The binder covered a mostly helical patch on a P-II family nitrogen regulator from Eubacteriales, where acidic side chains and lysines bordered a hydrophobic surface with a tyrosine.

Target sequence: MNKIYKVEIITRPELFDDLKEALNYLGVNGMTVSDVNGCGMQKGHTYYRGVKRDVNLIKKIKVTVVVSEIPYEEVLKTVEKCLKTGTVGDGKCFVTEVVDVLRIRTGERGVAALMGANEC

Starting binder, a minibinder of 84 residues: SERVFFLREGDLRVLAIIRGDRVRIYLQTADFSLYTSVRRRPDGRFIFVDPERRFLFIINDGEAYVFYRRNGELVIRELRRRRQ

Predicted complex (target, then binder):
Amino acid sequence: MNKIYKVEIITRPELFDDLKEALNYLGVNGMTVSDVNGCGMQKGHTYYRGVKRDVNLIKKIKVTVVVSEIPYEEVLKTVEKCLKTGTVGDGKCFVTEVVDVLRIRTGERGVAALMGANEC
Amino acid sequence: SERVFFLREGDLRVLAIIRGDRVRIYLQTADFSLYTSVRRRPDGRFIFVDPERRFLFIINDGEAYVFYRRNGELVIRELRRRRQ
């Protein structure tokens, strides 16, 4: 049986539709999306109607997918091409091995809990 | 102005032509052909998956990629940019 990996992708909110399309192409259909705030190393000021404002947190999204048959390496390569702009704020992608999965509806465990119809 | 990207690799031929807010994509293999026109997304890029889900295109003004499977393995190729 293939190992199970969780891939967490932190990126710009406006890129979600592109990311979703690309991940769907790979066959990754189940994902969760969270609104998050990042504290970046980007320095500068934001002006609103001529008034200087300091911005310490930047809105991002976190997209989480769990894969097994699809190698996490394919996800990383795809994410890179899909999300890279070359500028600060492109985000990060984290890979974690998942020791077990429970599909709550059926009691299925592990890879079997990931297989079958999409439920997200 | 017009930006042109191309790839020729074995039986695979790809041509992508950016003009304004659209890209025209031409692709041909031994057993498959495609042409389409894709509108620029709000983020400034083009992304397209053909109806048979054989190819993914990710294209911007400076770089263009095609994704496909060869013997079950994901292959990613960068299209070459035509010199001005």
């Amino acid at each position: 049986m293939n190992k199970i990996y969780k891939v967490e992708i932190i990126t710009r909110p406006e890129l979600f539709d592109d990311l979703k399309e690309a991940l769907n192409y790979l066959g990754v259909n189940g994902m969760t999306v969270s609104d998050v705030n990042g504290c970046g190393m980007q320095k500068g000021h934001t002006y609103y109607r001529g008034v200087k404002r300091d911005v310490n947190l930047i809105k991002k999204i976190k997209v989480t997918v769990v894969v097994s048959e699809i190698p996490y390496e394919e996800v990383l390569k795809t994410v890179e091409k899909c999300l890279k702009t070359g500028t600060v704020g492109d985000g990060k992608c984290f890979v974690t091995e998942v020791v077990d999965v429970l599909r709550i509806r059926t009691g299925e465990r592990g890879v079997a809990a990931l297989m079958g119809a999409n439920e997200c | 102005s017009e930006r042109v990207f191309f790839l020729r690799e074995g039986d695979l031929r790809v041509l992508a032509i950016i003009r304004g807010d659209r890209v025209r994509i031409y692709l041909q293999t031994a057993d498959f052909s495609l042409y389409t026109s894709v509108r620029r997304r709000p983020d400034g890029r083009f992304i397209f998956v053909d109806p048979e889900r054989r190819f993914l295109f990710i294209i911007n003004d400076g770089e263009a990629y095609v994704f496909y499977r060869r013997n079950g393995e994901l292959v990613i190729r960068e299209l070459r940019r035509r010199r001005q």

All structures and outcomes here were computed, not measured, with each predicted complex judged at its interface. Mutated residues always belong to the binder, and the partners they touch to the target.

## Candidate 1: R69Q and L74M

Arg69 formed a salt bridge with the target's Glu74, while the binder's Leu74 lay against Leu26 and Glu74. Next to the starting design, this variant was predicted to bind far worse. It could not be placed reliably, perhaps because glutamine lacks the charge for that bridge.

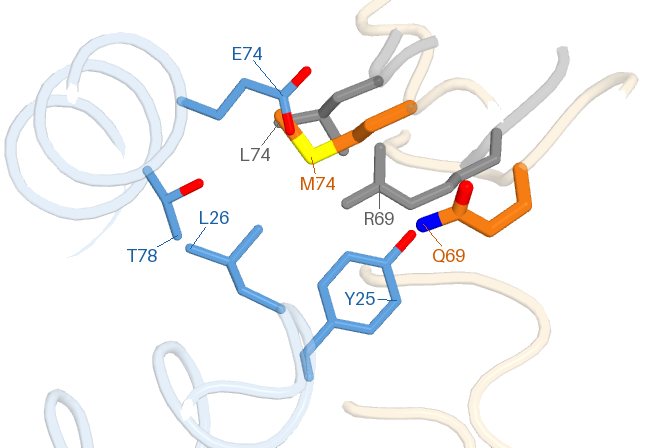
R69Q and L74M near Leu26 and Glu74, with old side chains gray, new ones orange and target residues blue. The close-ups each come from a single predicted structure, whose polar contacts are dashed; the discussion ignores those that don't recur across predictions.

## Candidate 2: R69H and L74Y

The same salt bridge and leucine contacts were at stake. Were the binder to take on these mutations, a large loss of binding would be expected. Tyr74 hydrogen-bonded to the Leu26 backbone, but His69 only grazed Tyr25, and the binder's Asp43 and Ile47 lost contacts. New hydrogen bonds apparently could not offset the missing bridge and packing.

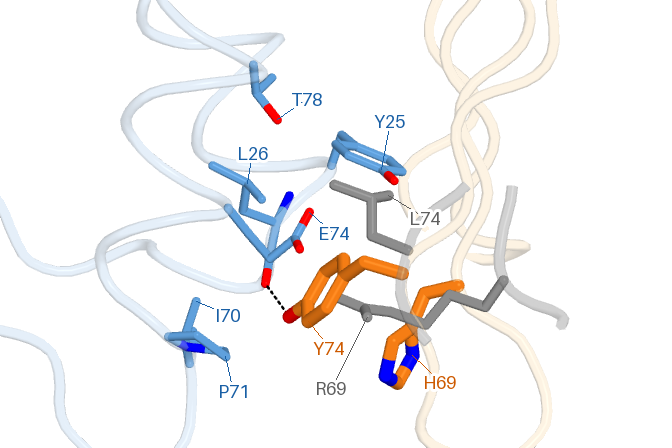
R69H and L74Y near Tyr25, Leu26, Pro71 and Glu74.

## Candidate 3: F55L and I76Q

Phe55 brushed Tyr25, and Ile76 rested against Lys77 and Lys81. In comparison to the starting design, this binder showed a large loss of predicted affinity. No dependable complex emerged. Lysine's hydrocarbon stem may suit isoleucine better than polar glutamine.

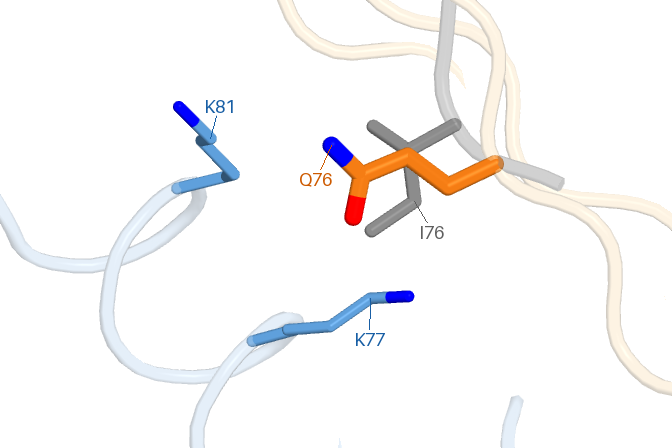
I76Q beside Lys77 and Lys81.

## Candidate 4: I47V and R53G

Ile47 lay across Asp18 and Glu21, and Arg53 hydrogen-bonded to the Asn24 backbone. Versus the starting design, the pair bound far worse in the prediction. Val47 kept both partners, but Gly53 lost the hydrogen bond, and the binder's Ile76 left Lys81. Glycine may have loosened its loop.

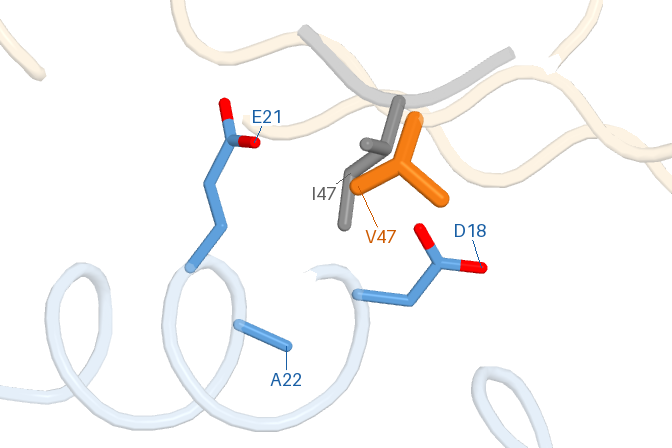
I47V beside Asp18, Glu21 and Ala22.

## Candidate 5: I47V and F67I

The same Ile47 mutation was paired with one at Phe67, whose ring met Tyr25, Thr78 and Lys81. Next to the starting design, this variant was modelled as binding far worse. Val47 held its contacts, but Ile67 kept only a backbone hydrogen bond to Tyr25, suggesting that the ring's packing mattered.

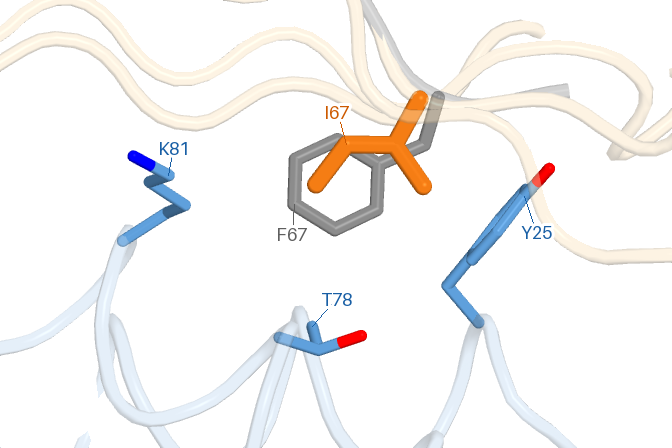
F67I among Tyr25, Thr78 and Lys81.

## Candidate 6: L56F and F67A

Leu56 nestled against Ala22 and Tyr25, across that tyrosine from Phe67's other partners. With both mutations, the expected result was a large loss of binding. The binder's position became uncertain; phenylalanine may have crowded one site while alanine emptied the other.

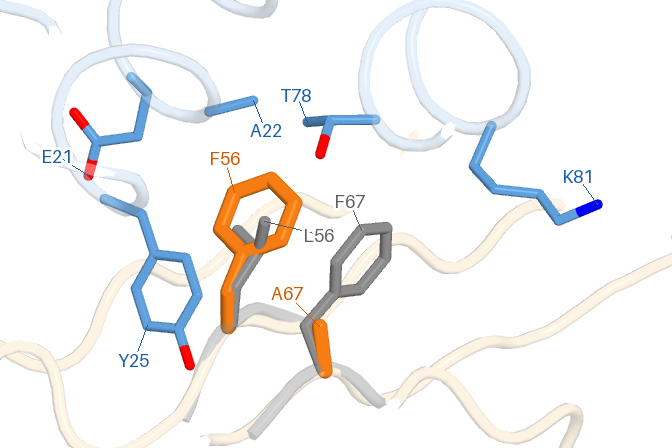
L56F and F67A, overlaid on the earlier pose, near Ala22, Tyr25 and Thr78.

## Candidate 7: R45K and F55I

Arg45 bridged to Asp18 and hydrogen-bonded to the Cys82 backbone, while Phe55 skimmed Tyr25. Compared with the starting design, predicted affinity fell sharply, and no trustworthy arrangement was found. Lysine keeps the charge but may not reach both partners as arginine's broad guanidinium group does.

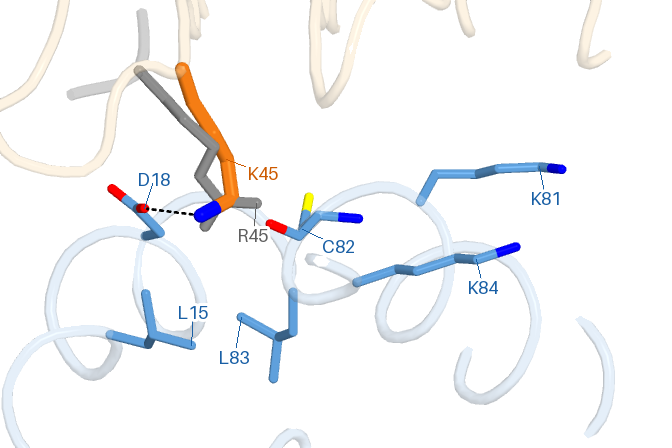
R45K near Asp18 and Cys82.

## Candidate 8: D43N and L56V

Asp43 touched Leu15 but sat near the like-charged Asp18, and Leu56 met Ala22 and Tyr25. Versus the starting design, the pair was predicted to bind worse. Asn43 hydrogen-bonded to Asp18, but Val56 no longer reached Ala22, and other binder contacts slipped. Lost packing probably outweighed the relief from repulsion.

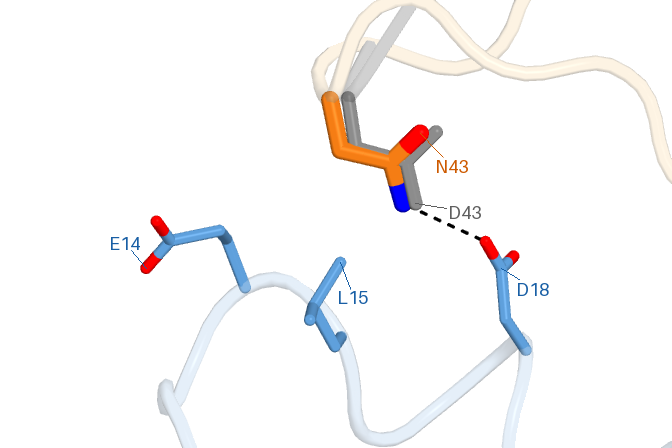
D43N near Leu15 and Asp18.

## Candidate 9: R45F and Y65Q

Arg45 linked Asp18 with Cys82, and Tyr65 leaned on Lys81. Next to the starting design, this variant bound far worse in the model. Gln65 still met Lys81, whereas Phe45 made only glancing contacts, so the loss of arginine's polar bonds was the likelier cause.

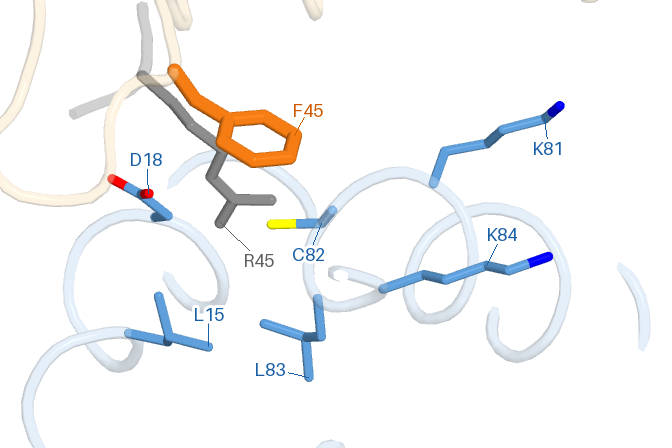
R45F near Asp18, Lys81, Cys82 and Lys84.

## Candidate 10: L56Y and Y65Q

Leu56 covered Ala22 and Tyr25, while Tyr65 covered Lys81. Were the binder to adopt both mutations, a large loss of binding would be expected. The complex was too uncertain to read, though tyrosine, like phenylalanine, may have been too bulky at position 56.

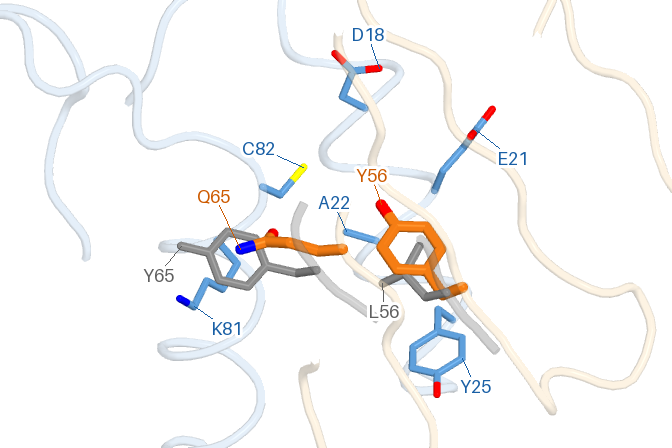
L56Y and Y65Q near Ala22, Tyr25 and Lys81.

## Candidate 11: Y26R and F32Y

The binder's Tyr26 and Phe32, on its third and fourth strands, made no lasting contact with the target. In comparison to the starting design, this binder showed a gain in predicted affinity and became the best design so far, carrying both mutations forward. Neither new residue engaged the target steadily, and the binder's Arg53 lost its bond to Asn24, so the contacts did not explain the gain.

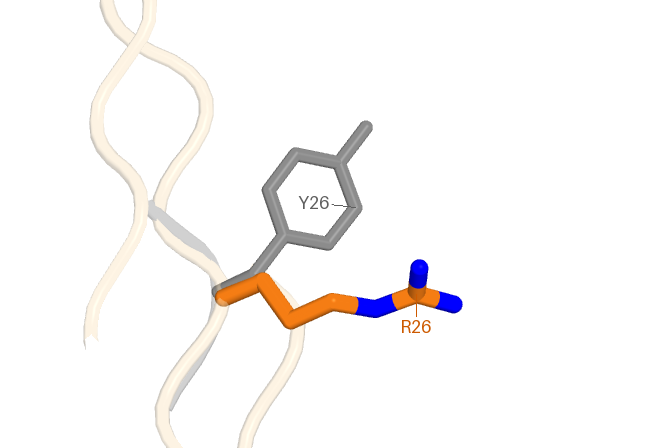
Y26R, with no target residue close enough to draw.

## Candidate 12: F55V and F67E

Phe55 lightly touched Tyr25, while Phe67 sat among Tyr25, Thr78 and Lys81. Versus the best design so far, the pair was computed to bind far worse. No reliable placement resulted; glutamate probably made a poor substitute for a hydrophobic ring, even near a lysine.

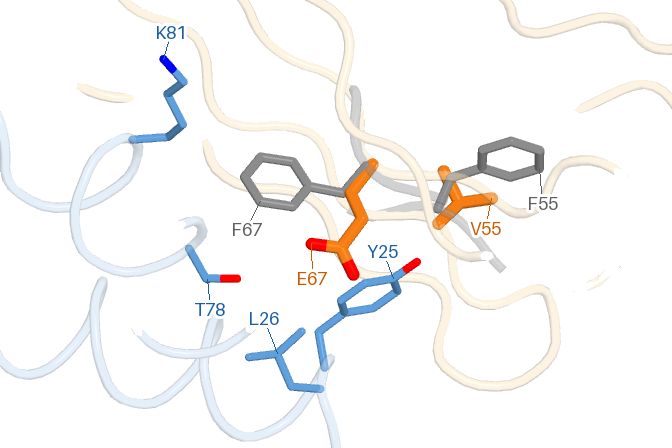
F55V and F67E, overlaid on the earlier pose, near Tyr25, Thr78 and Lys81.

## Candidate 13: R41M and F55Q

Arg41 by then formed salt bridges with Asp18 and Glu21, and Phe55 grazed Tyr25. Next to the best design so far, this variant was predicted to bind far worse. Gln55 still grazed Tyr25, and Met41 lay against Asp17 and Asp18. This acidic patch likely needed a positive charge.

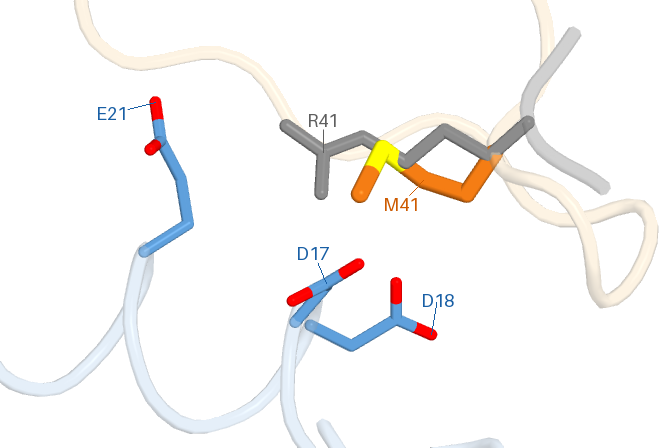
R41M near Asp17, Asp18 and Glu21.

## Candidate 14: R41H and R69A

These arginines paired with separate acidic sites, Arg41 with Asp18 and Glu21, and Arg69 with Glu74. With both replaced, a large loss of binding was predicted. The binder found no dependable position, plausibly because neither alanine nor short, mostly neutral histidine could maintain those bridges.

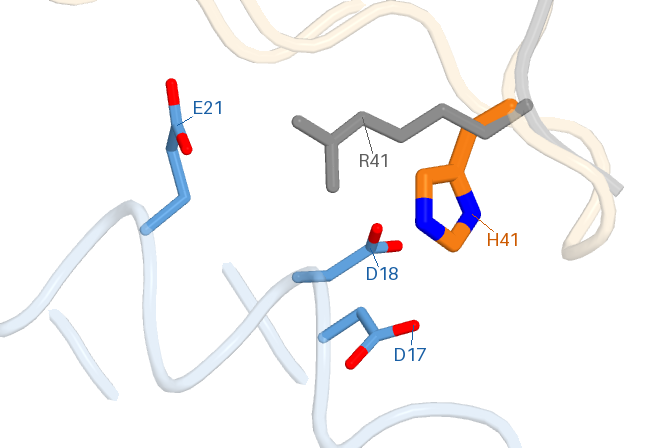
R41H, overlaid on the earlier pose, near Asp17, Asp18 and Glu21.

## Candidate 15: Y65F and Y68F

Tyr65 rested on Lys81, and Tyr68 just reached Tyr25. In comparison to the best design so far, this binder showed little change in predicted affinity, and the mutations were not kept. Both phenylalanines preserved the contacts, suggesting that the hydroxyl groups contributed little.

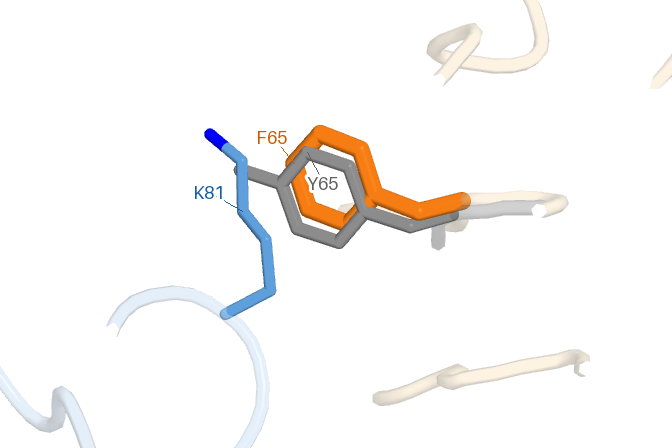
Y65F beside Lys81.

## Candidate 16: D43S and V49I

Asp43 touched Leu15 close to the negative Asp18, and Val49 lay against Glu21 and Tyr25. Versus the best design so far, the pair was predicted to bind better, and both mutations were carried forward. Ser43 hydrogen-bonded to Asp18, and Ile49 kept valine's partners. The binder's Arg41 and Arg53 gained hydrogen bonds to the backbones of Asp17 and Asn24, respectively. Reduced repulsion, fuller packing or both may have helped.

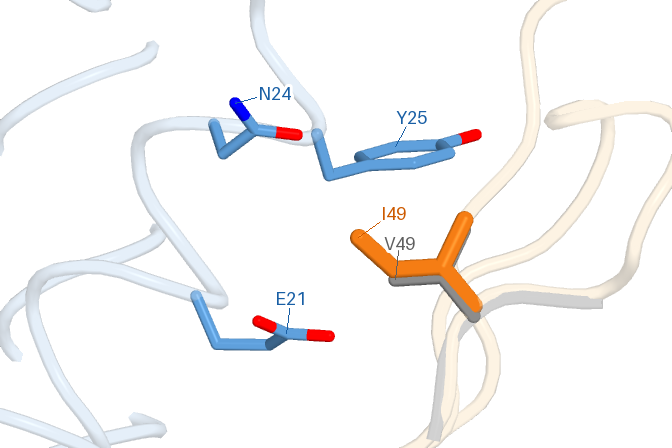
V49I near Glu21, Asn24 and Tyr25.

## Candidate 17: R54Q and F67R

Arg54 and Phe67 both hydrogen-bonded to Tyr25 through their backbones, and Phe67 supplied its ring contacts. Next to the best design so far, this variant was modelled as binding far worse. Its placement was unreliable, possibly because arginine at position 67 removed the ring and brought positive charge near Lys81.

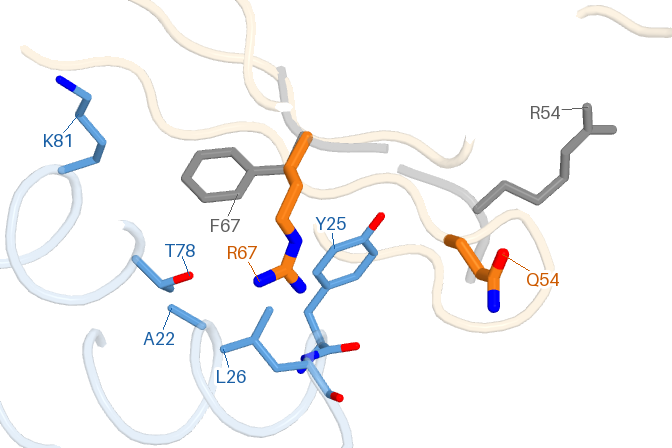
R54Q and F67R, overlaid on the earlier pose, near Tyr25, Thr78 and Lys81.

## Candidate 18: I47V and F55Y

Ile47 met Asp18 and Glu21, and Phe55 brushed Tyr25. Were the binder to take on these mutations, essentially no change in binding would be expected, and they were not kept. Both contact patterns survived. Valine's apparent tolerance here pointed to R53G and F67I as the likelier causes of the losses in candidates 4 and 5.

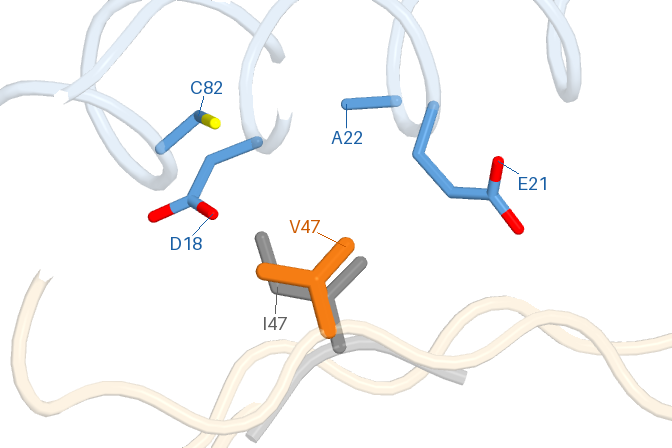
I47V near Asp18, Glu21 and Ala22.

## What the predictions favored

The best design overall was candidate 16, combining Y26R, F32Y, D43S and V49I. It had a confidently modelled interface and was predicted to bind far better than the start.

Final sequence: SERVFFLREGDLRVLAIIRGDRVRIRLQTADYSLYTSVRRRPSGRFIFIDPERRFLFIINDGEAYVFYRRNGELVIRELRRRRQ

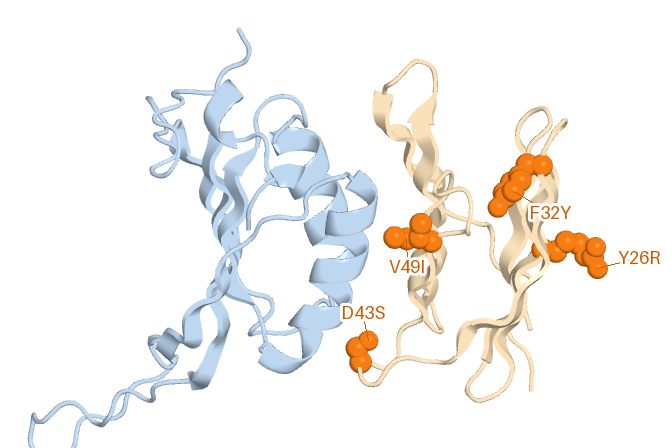
The final complex, with the target pale blue, the binder pale orange and the changed side chains as orange spheres.

Because mutations came in pairs, individual preferences remained inferences. The predictions favored binder arginines at 41 and 45 facing the target's Asp18, at 69 facing Glu74, and probably at 53 beside Asn24. Position 43 seemed best served by a small, neutral hydrogen-bond donor.

Around the target's Tyr25, they favored Phe67, Leu56 and a branched hydrophobic residue at 49, flanked by the binder's Leu74 and Ile76. Isoleucine or valine suited position 47, and phenylalanine or tyrosine suited 55 and 65. The changes to avoid were removing those arginines, placing negative charge beside Asp18, resizing Leu56 and replacing the Phe67 ring with an aliphatic or charged side chain.